# Interface mutations in an antibody Fv designed against an anti-sigma factor antagonist

The target was the anti-sigma factor antagonist from an Aeromonadales bacterium.

Target sequence: MGISVNISGDKKTATIKVNGRFDFSLHNEFRKSYKDVDMTSGQYLVDLSGTDYLDSSALGMLLLLKEQADSQSCSVKLTGFTDEIKEILVIASFDKIFTLG

Starting Fv, numbered sequentially along each chain: VH: EVQLQESGPSLVKPSQTLSLTCSVTGDLLTLLQLSWIRKFPGNKLEYMGYIDFRGETYYHPSLKSRISITRDTSKNQHYLQLSSVTTEDTATYYCANIDFDYWGEGTLVTVSA VL: DIVLTQSPATLSVTPGDSVSLSCRASQSVDDNLHWYQQKSHESPRLLIKYAKTLQSGIPSRFSGSGSGTDFTLSINSVETEDFGMYFCQQMYNQLVTFGGGTKLEIK

Folding the sequences together gives this model.
Amino acid sequence: MGISVNISGDKKTATIKVNGRFDFSLHNEFRKSYKDVDMTSGQYLVDLSGTDYLDSSALGMLLLLKEQADSQSCSVKLTGFTDEIKEILVIASFDKIFTLG
Amino acid sequence: EVQLQESGPSLVKPSQTLSLTCSVTGDLLTLLQLSWIRKFPGNKLEYMGYIDFRGETYYHPSLKSRISITRDTSKNQHYLQLSSVTTEDTATYYCANIDFDYWGEGTLVTVSA
Amino acid sequence: DIVLTQSPATLSVTPGDSVSLSCRASQSVDDNLHWYQQKSHESPRLLIKYAKTLQSGIPSRFSGSGSGTDFTLSINSVETEDFGMYFCQQMYNQLVTFGGGTKLEIK
Repeated sequence: MGISVNISGDKKTATIKVNGRFDFSLHNEFRKSYKDVDMTSGQYLVDLSGTDYLDSSALGMLLLLKEQADSQSCSVKLTGFTDEIKEILVIASFDKIFTLG
Repeated sequence: EVQLQESGPSLVKPSQTLSLTCSVTGDLLTLLQLSWIRKFPGNKLEYMGYIDFRGETYYHPSLKSRISITRDTSKNQHYLQLSSVTTEDTATYYCANIDFDYWGEGTLVTVSA
Repeated sequence: DIVLTQSPATLSVTPGDSVSLSCRASQSVDDNLHWYQQKSHESPRLLIKYAKTLQSGIPSRFSGSGSGTDFTLSINSVETEDFGMYFCQQMYNQLVTFGGGTKLEIK
């Protein structure tokens, strides 16, 4: 359970995988996974394949990541989510902010 | 374009239930989820709790036996109820989004005999 | 509860002075420490999130620093519109708490 992060060898992709419930309990670990990433014109890939639950805290965590990504001219892609999670993301208008894959 | 506005009585008697409404305009998440905060005389801020987009609540432990946060999504309104009030519940009450970057104007509620 | 202790309680300055406001947490909150301004008769306004990230529309004379337990809000060259209350806040755990505030007032 928790967050794992992998930075690609060319430092153009940071993959953040969420395992278990994506809720407030992961707040600090999620922040730590990206806050010190030094990347320009790259991509953050959030892999949600390890979770079938997210709450309002998770939505806020993703928005905070997007804010940092924008400051770095990086994109954010969300992937691996269940149909239920996709519905939540679309209700939050995240399809207009993030790339949903 | 997010707007939050608290409303309700400004005076409540001890032992009664304080009831406040927050009317919301804005995006869908702001309409569904909201926090309540109060500011005591002397400028102390206390987080009271929230309701999330699923309708699930979290309450400050010291208030848990007395507080209810609910909403009516058809009216874009959120409600705070605090039972068995005392004069120590006198405060300015705010609604805010759960990230606290949008706040209502606040409404002063005085608890007095 | 994570207790946030702000000092000084009151800070009296002349416009143009540079000031620092302190917030100390009873346990580490990593960088999960946020600063708000509240002027008389207004709602709180978010200035800085995650210790040092200045929010859009907030003047660059505001800055934040610190991590763990000790945090500072700095205002370079205080302007007359800066007088009011300043609160720190943590969301490190689910029980959100605020500091007691620092009143910034004209000398």

All structures and binding outcomes described here were computed predictions, and none was measured experimentally.

## 1. Heavy-chain positions 53 and 54

Heavy-chain p.Phe53Ser/p.Arg54Trp was predicted to destabilize the complex greatly relative to the starting design, which remained the current lead. In CDR-H2, Phe53 had rested against target Asp55, Ser56, Leu59 and Ile88, while Arg54 lay against target Tyr53 and hydrogen-bonded to the backbone of target Leu54. The mutant could not be placed reliably, and the effects of the two mutations could not be separated.

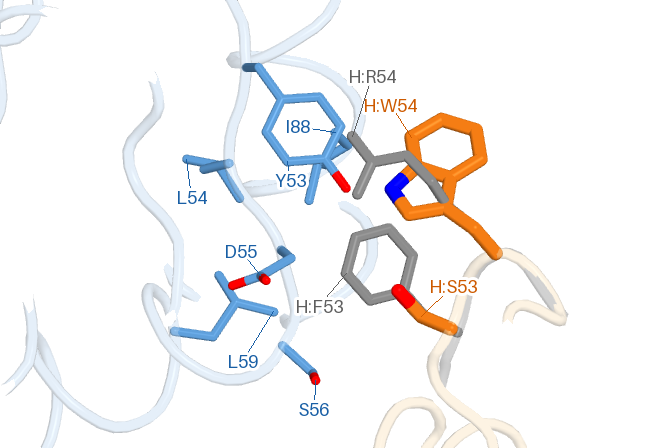
Heavy-chain p.Phe53Ser/p.Arg54Trp overlaid on the earlier pose, with old side chains gray, new ones orange, and target residues, including Tyr53, Leu54, Leu59 and Ile88, blue. Only one of the repeated predictions is pictured each time, with dashes for its possible hydrogen bonds; the discussion ignores those that don't recur across predictions.

## 2. Heavy-chain position 56

Heavy-chain p.Glu56Asn left predicted binding essentially unchanged and was not retained. Both the glutamate and the shorter, neutral asparagine only grazed target Tyr53, suggesting that this CDR-H2 side chain contributed little in the starting design.

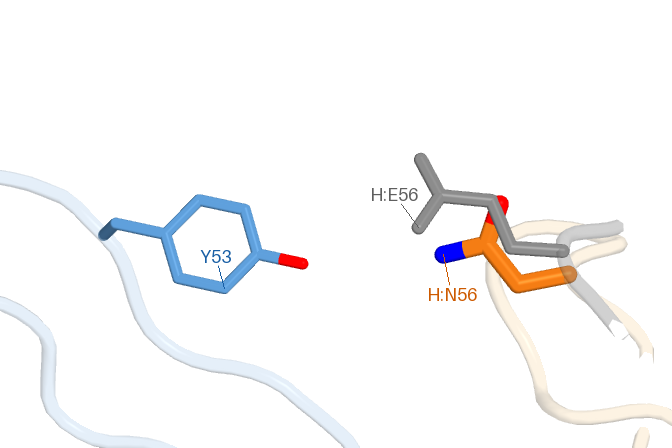
Heavy-chain p.Glu56Asn beside target Tyr53.

## 3. Light-chain position 30

With light-chain p.Asp30Val, predicted binding was much weaker than for the current lead. The CDR-L1 aspartate had formed a salt bridge with target Lys32, which a nonpolar valine cannot do. Loss of that pairing was a plausible cause, although the mutant's modelled position was too uncertain to interpret.

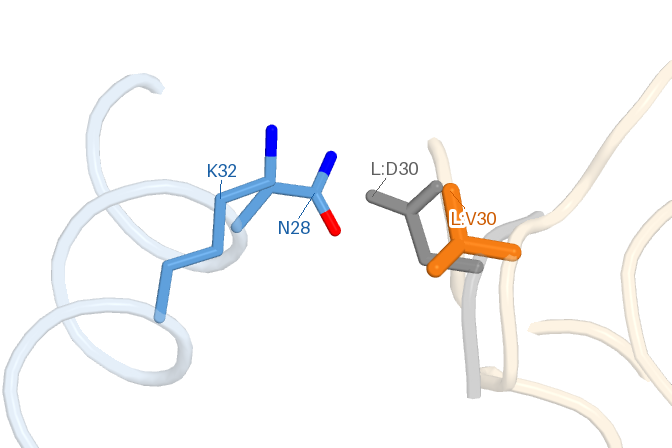
Light-chain p.Asp30Val with target Asn28 and Lys32.

## 4. Heavy-chain position 98 and light-chain position 94

Heavy-chain p.Ile98Leu/light-chain p.Gln94Glu was predicted to strengthen binding, and this mutant became the current lead. In CDR-H3, Ile98 had packed against target Ser56, whereas leucine only brushed it. In CDR-L3, glutamate lay against target Phe24, as glutamine had. These contacts did not explain the gain, and neither mutation could be credited alone.

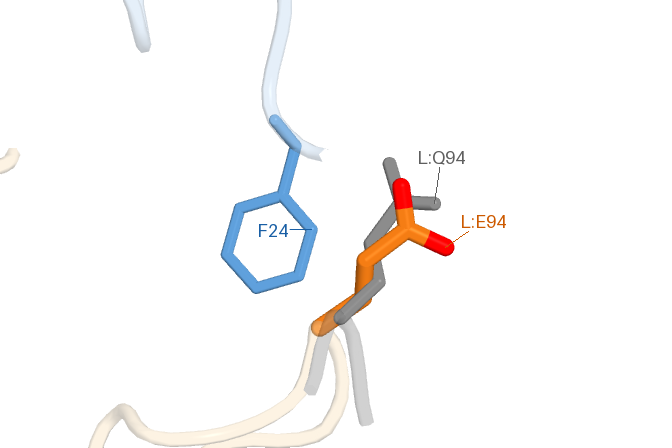
Light-chain p.Gln94Glu beside target Phe24.

## 5. Heavy-chain position 33

Heavy-chain p.Gln33Arg was predicted to stabilize the complex greatly and was carried forward into the current lead. The CDR-H1 glutamine had scarcely reached target Ser56, but arginine hydrogen-bonded to both Ser56 and Ser57. Its greater length and several donor groups probably suited this pair of serines.

Nearby, heavy-chain Asp52 gained a hydrogen bond and packing with target Ser56, and heavy-chain Leu98 also settled against that serine. This network apparently outweighed the loss of contact between heavy-chain Leu28 and target Ile91.

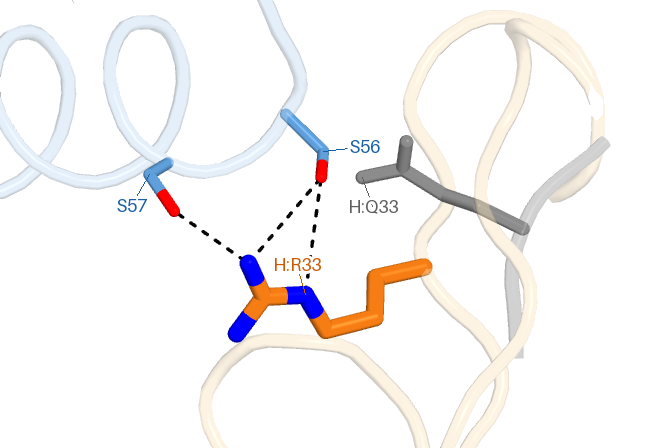
Heavy-chain p.Gln33Arg with target Ser56 and Ser57.

## 6. Heavy-chain position 54

Heavy-chain p.Arg54Tyr was predicted to weaken binding sharply and was not kept. In the current lead, arginine had lain against target Tyr53 and Asp55 and hydrogen-bonded to the Leu54 backbone. Tyrosine preserved that bond and the Asp55 contact but exchanged target Tyr53 for Ile88.

Elsewhere, heavy-chain Arg33 lost its bond to target Ser57, and heavy-chain Phe53 and Leu98 lost their packing against target Ile88 and Ser56, respectively. The rigid ring may have disturbed its neighbours, at a cost that a restored salt bridge between light-chain Asp31 and target Lys35 did not offset.

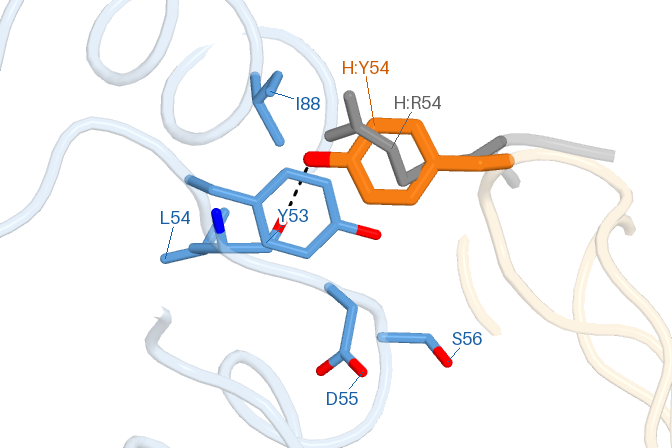
Heavy-chain p.Arg54Tyr among target Tyr53, Leu54, Asp55, Ser56 and Ile88.

## 7. Heavy-chain position 54 and light-chain position 30

For heavy-chain p.Arg54Lys/light-chain p.Asp30Tyr, predicted binding was far weaker than for the current lead. Lysine kept the positive charge but only skimmed target Tyr53 and Leu54, without the backbone hydrogen bond. The new tyrosine lay against target Lys32 in place of the salt bridge. Among other changes, heavy-chain Leu29 gained contact with target Leu63. Either lost polar interaction could have accounted for the decline.

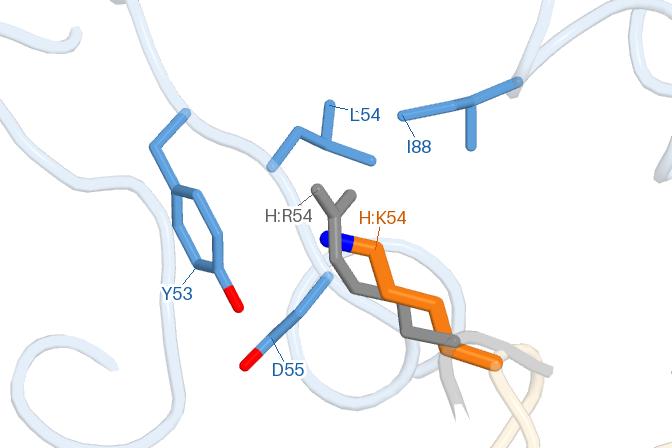
Heavy-chain p.Arg54Lys with target Tyr53, Leu54, Asp55 and Ile88.

## 8. Heavy-chain position 53

Heavy-chain p.Phe53Gly was predicted to destabilize the complex severely, so the current lead stood. Glycine made no persistent contact where the ring had covered target Asp55, Ser56, Leu59 and Ile88. The Fv shifted, and heavy-chain Asp52 and Leu98 lost their hold on target Ser56. The phenylalanine therefore appeared both to bury nonpolar surface and to keep the surrounding loops in register.

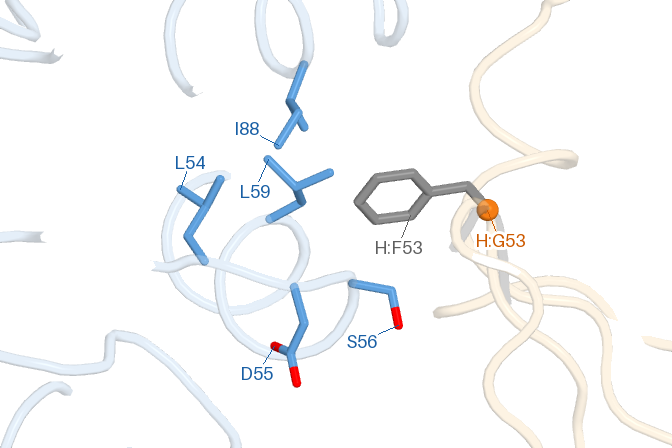
Heavy-chain p.Phe53Gly with target Asp55, Ser56, Leu59 and Ile88.

## 9. Light-chain positions 50 and 92

Light-chain p.Tyr50Ile/p.Tyr92Arg was predicted to weaken binding and was not adopted. In CDR-L2, Tyr50 had spanned target Arg31 and Leu64, but isoleucine reached only Leu64. In CDR-L3, Arg92 retained the tyrosine's backbone hydrogen bond with target His27 and its packing against Asn28. The salt bridge between light-chain Asp30 and target Lys32 was also lost. Reduced coverage of target Arg31, or added positive charge near this basic helix, may have been responsible.

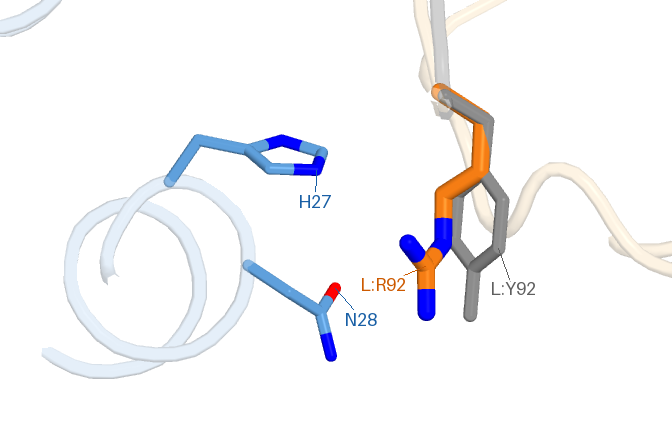
Light-chain p.Tyr92Arg beside target His27 and Asn28.

## 10. Heavy-chain position 52 and light-chain position 92

The mutant carrying heavy-chain p.Asp52Ile/light-chain p.Tyr92Leu had much weaker predicted binding than the current lead. No dependable arrangement of the complex emerged. Isoleucine lacks the polar group of the aspartate that had hydrogen-bonded to target Ser56, and leucine might have fitted target His27 and Asn28 less well than tyrosine. Their individual effects remained unresolved.

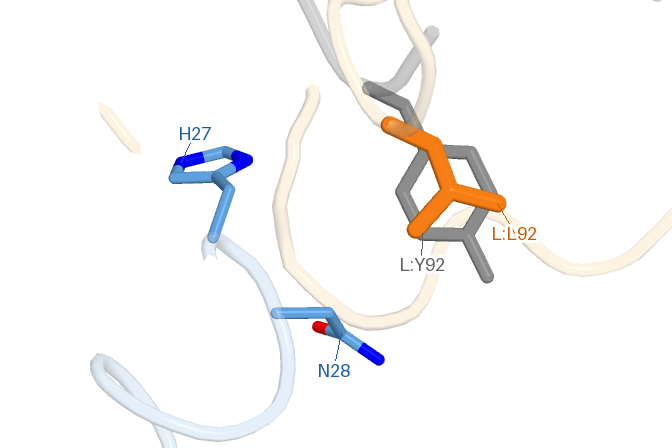
Light-chain p.Tyr92Leu with target His27 and Asn28.

## 11. Heavy-chain position 53 and light-chain position 50

Heavy-chain p.Phe53Leu/light-chain p.Tyr50Asp was predicted to destabilize the complex greatly and was discarded. The mutations removed one aromatic ring from target Leu59 and Ile88 and another from target Arg31 and Leu64. Poorer nonpolar packing was a reasonable explanation, but the mutant's placement was too uncertain to confirm it.

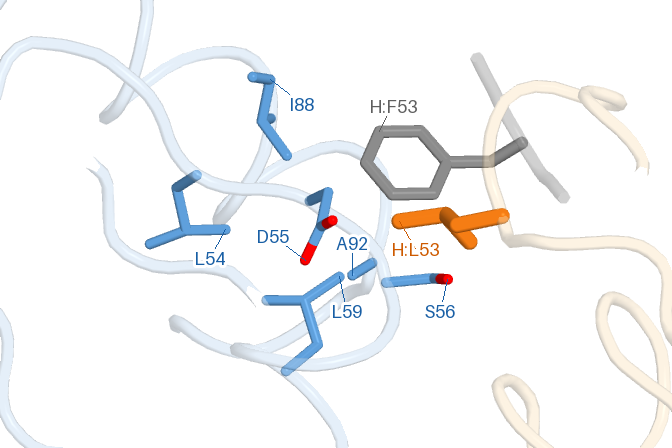
Heavy-chain p.Phe53Leu with target Ser56, Leu59, Ile88 and Ala92.

## 12. Heavy-chain position 33

After heavy-chain p.Arg33Thr, predicted binding was far weaker, and arginine stayed in the current lead. Threonine made only glancing contact with target Ser56, and the hydrogen bonds to both serines disappeared. Heavy-chain Asp52 also lost its interactions with target Ser56, and heavy-chain Leu98 left target Gly60. Gains elsewhere, including a backbone hydrogen bond between heavy-chain Phe53 and target Ser56, did not compensate. Like glutamine, threonine seemed too short to sustain the network.

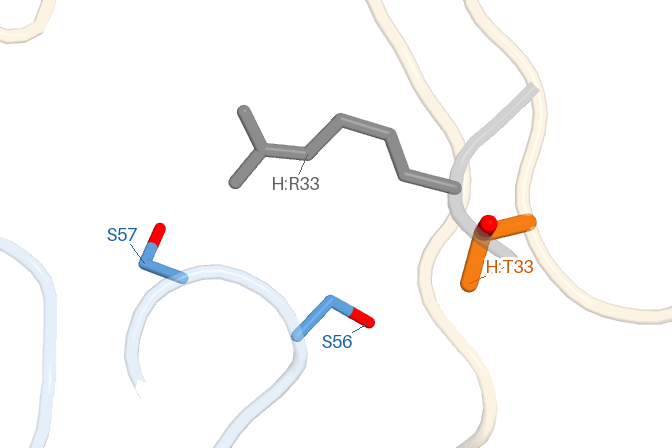
Heavy-chain p.Arg33Thr beside target Ser56 and Ser57.

## 13. Light-chain positions 92 and 94

Light-chain p.Tyr92Ser/p.Glu94His was predicted to weaken binding severely relative to the current lead. Serine gave up the contacts with target His27 and Asn28, and both new residues merely grazed target Phe24, against which the glutamate had packed. The Fv moved, bringing heavy-chain Leu32 onto target Leu63 and Phe94 but breaking the bond between heavy-chain Arg33 and target Ser56. CDR-L3 thus appeared to help orient the whole binder.

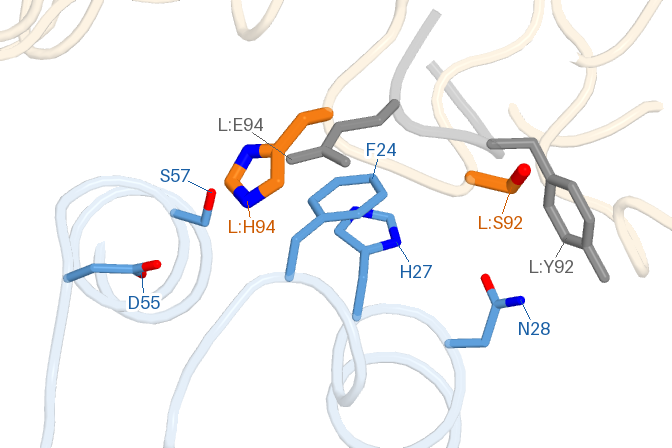
Light-chain p.Tyr92Ser/p.Glu94His with target Phe24, His27, Asn28 and Ser57.

## 14. Heavy-chain position 54 and light-chain position 50

With heavy-chain p.Arg54Met/light-chain p.Tyr50Asp, predicted binding was much weaker, and the current lead was unchanged. The mutant had no well-defined binding mode. A methionine side chain cannot donate a hydrogen bond to the target Leu54 backbone, and aspartate would have put a charge near target Leu64 in place of a ring. Either might have been costly.

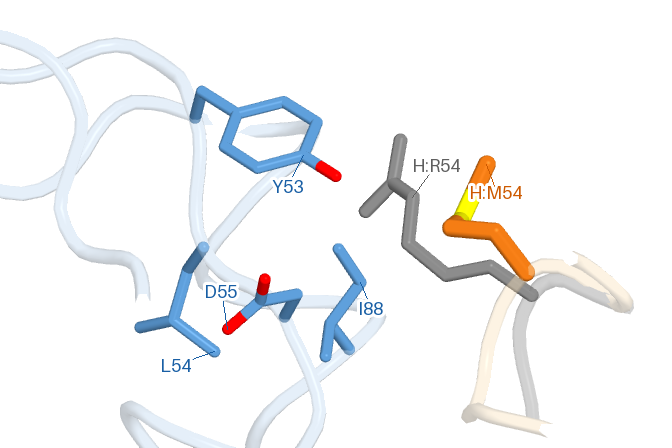
Heavy-chain p.Arg54Met overlaid on the earlier pose, with target Tyr53, Leu54, Asp55 and Ile88.

## 15. Heavy-chain position 52 and light-chain position 30

Heavy-chain p.Asp52Thr/light-chain p.Asp30Ala was predicted to destabilize the complex greatly and was not carried forward. The heavy-chain aspartate had hydrogen-bonded to target Ser56, and the light-chain aspartate had paired with target Lys32. Removing both carboxylates probably loosened two separate attachment points, although no trustworthy model of the new contacts was obtained.

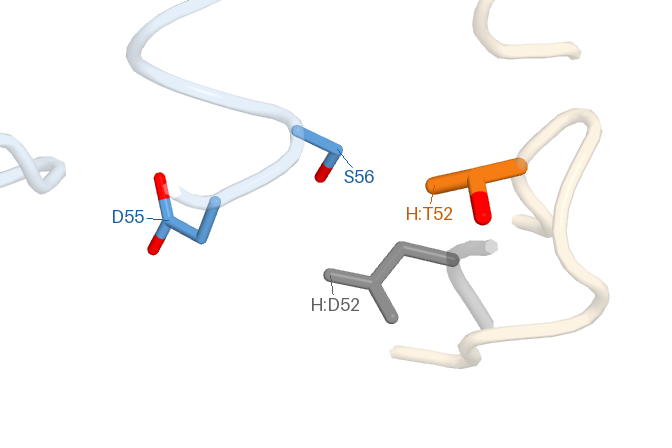
Heavy-chain p.Asp52Thr with target Asp55 and Ser56.

## 16. Heavy-chain positions 31 and 99

With heavy-chain p.Leu31Ser/p.Asp99Leu, predicted binding was stronger, and the mutant became the current lead. Neither residue at position 31 contacted the target consistently. In CDR-H3, Asp99 had sat near the like charge of target Glu67, whereas leucine packed against target Leu63 and Leu64. Heavy-chain Leu98 lost its packing against target Ser56, which was evidently dispensable. Replacing repulsion with nonpolar contact offered a likely explanation for the gain, but neither mutation was tested alone.

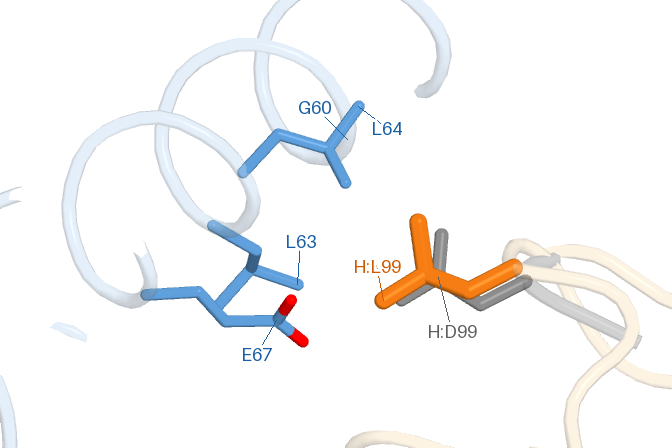
Heavy-chain p.Asp99Leu with target Gly60, Leu63, Leu64 and Glu67.

## The resulting design and the target's preferences

The best design overall was mutant 16, which combined heavy-chain p.Leu31Ser/p.Gln33Arg/p.Ile98Leu/p.Asp99Leu with light-chain p.Gln94Glu. Its predicted binding was much stronger than that of the starting Fv, and its interface was modelled with confidence.

Final sequence: VH: EVQLQESGPSLVKPSQTLSLTCSVTGDLLTSLRLSWIRKFPGNKLEYMGYIDFRGETYYHPSLKSRISITRDTSKNQHYLQLSSVTTEDTATYYCANLLFDYWGEGTLVTVSA VL: DIVLTQSPATLSVTPGDSVSLSCRASQSVDDNLHWYQQKSHESPRLLIKYAKTLQSGIPSRFSGSGSGTDFTLSINSVETEDFGMYFCQQMYNELVTFGGGTKLEIK

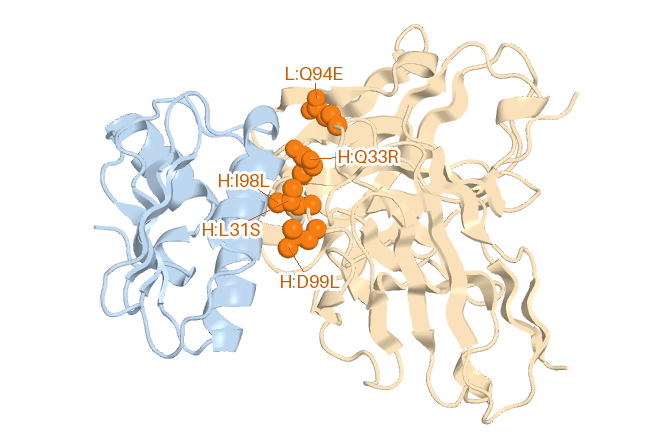
The whole final complex, with the target pale blue, the binder pale orange and side chains that differ from the start as orange spheres.

Around target Ser56 and Ser57, the predictions favored a long hydrogen-bond donor, heavy-chain Arg33, accompanied by heavy-chain Asp52. Beside these, they favored the large nonpolar ring of heavy-chain Phe53 over target Leu59 and Ile88, and heavy-chain Arg54 at the target Leu54 backbone. Single mutations supported the choices at positions 33, 53 and 54, whereas Asp52 was changed only in pairs.

On the target's basic helix, the predictions favored an acidic light-chain Asp30 opposite Lys32. Light-chain Asp31 and Lys49 also formed salt bridges, with target Arg31 and Glu67 respectively, but were never varied. Paired mutations pointed more tentatively to a nonpolar residue at heavy-chain position 99, facing target Leu63 and Leu64, and to tyrosines at light-chain positions 50 and 92, with light-chain Glu94 against target Phe24.

The changes to avoid, according to these predictions, were shortening heavy-chain Arg33, removing the ring of heavy-chain Phe53, replacing heavy-chain Arg54, neutralizing light-chain Asp30 and, less certainly, placing an acidic side chain beside target Glu67.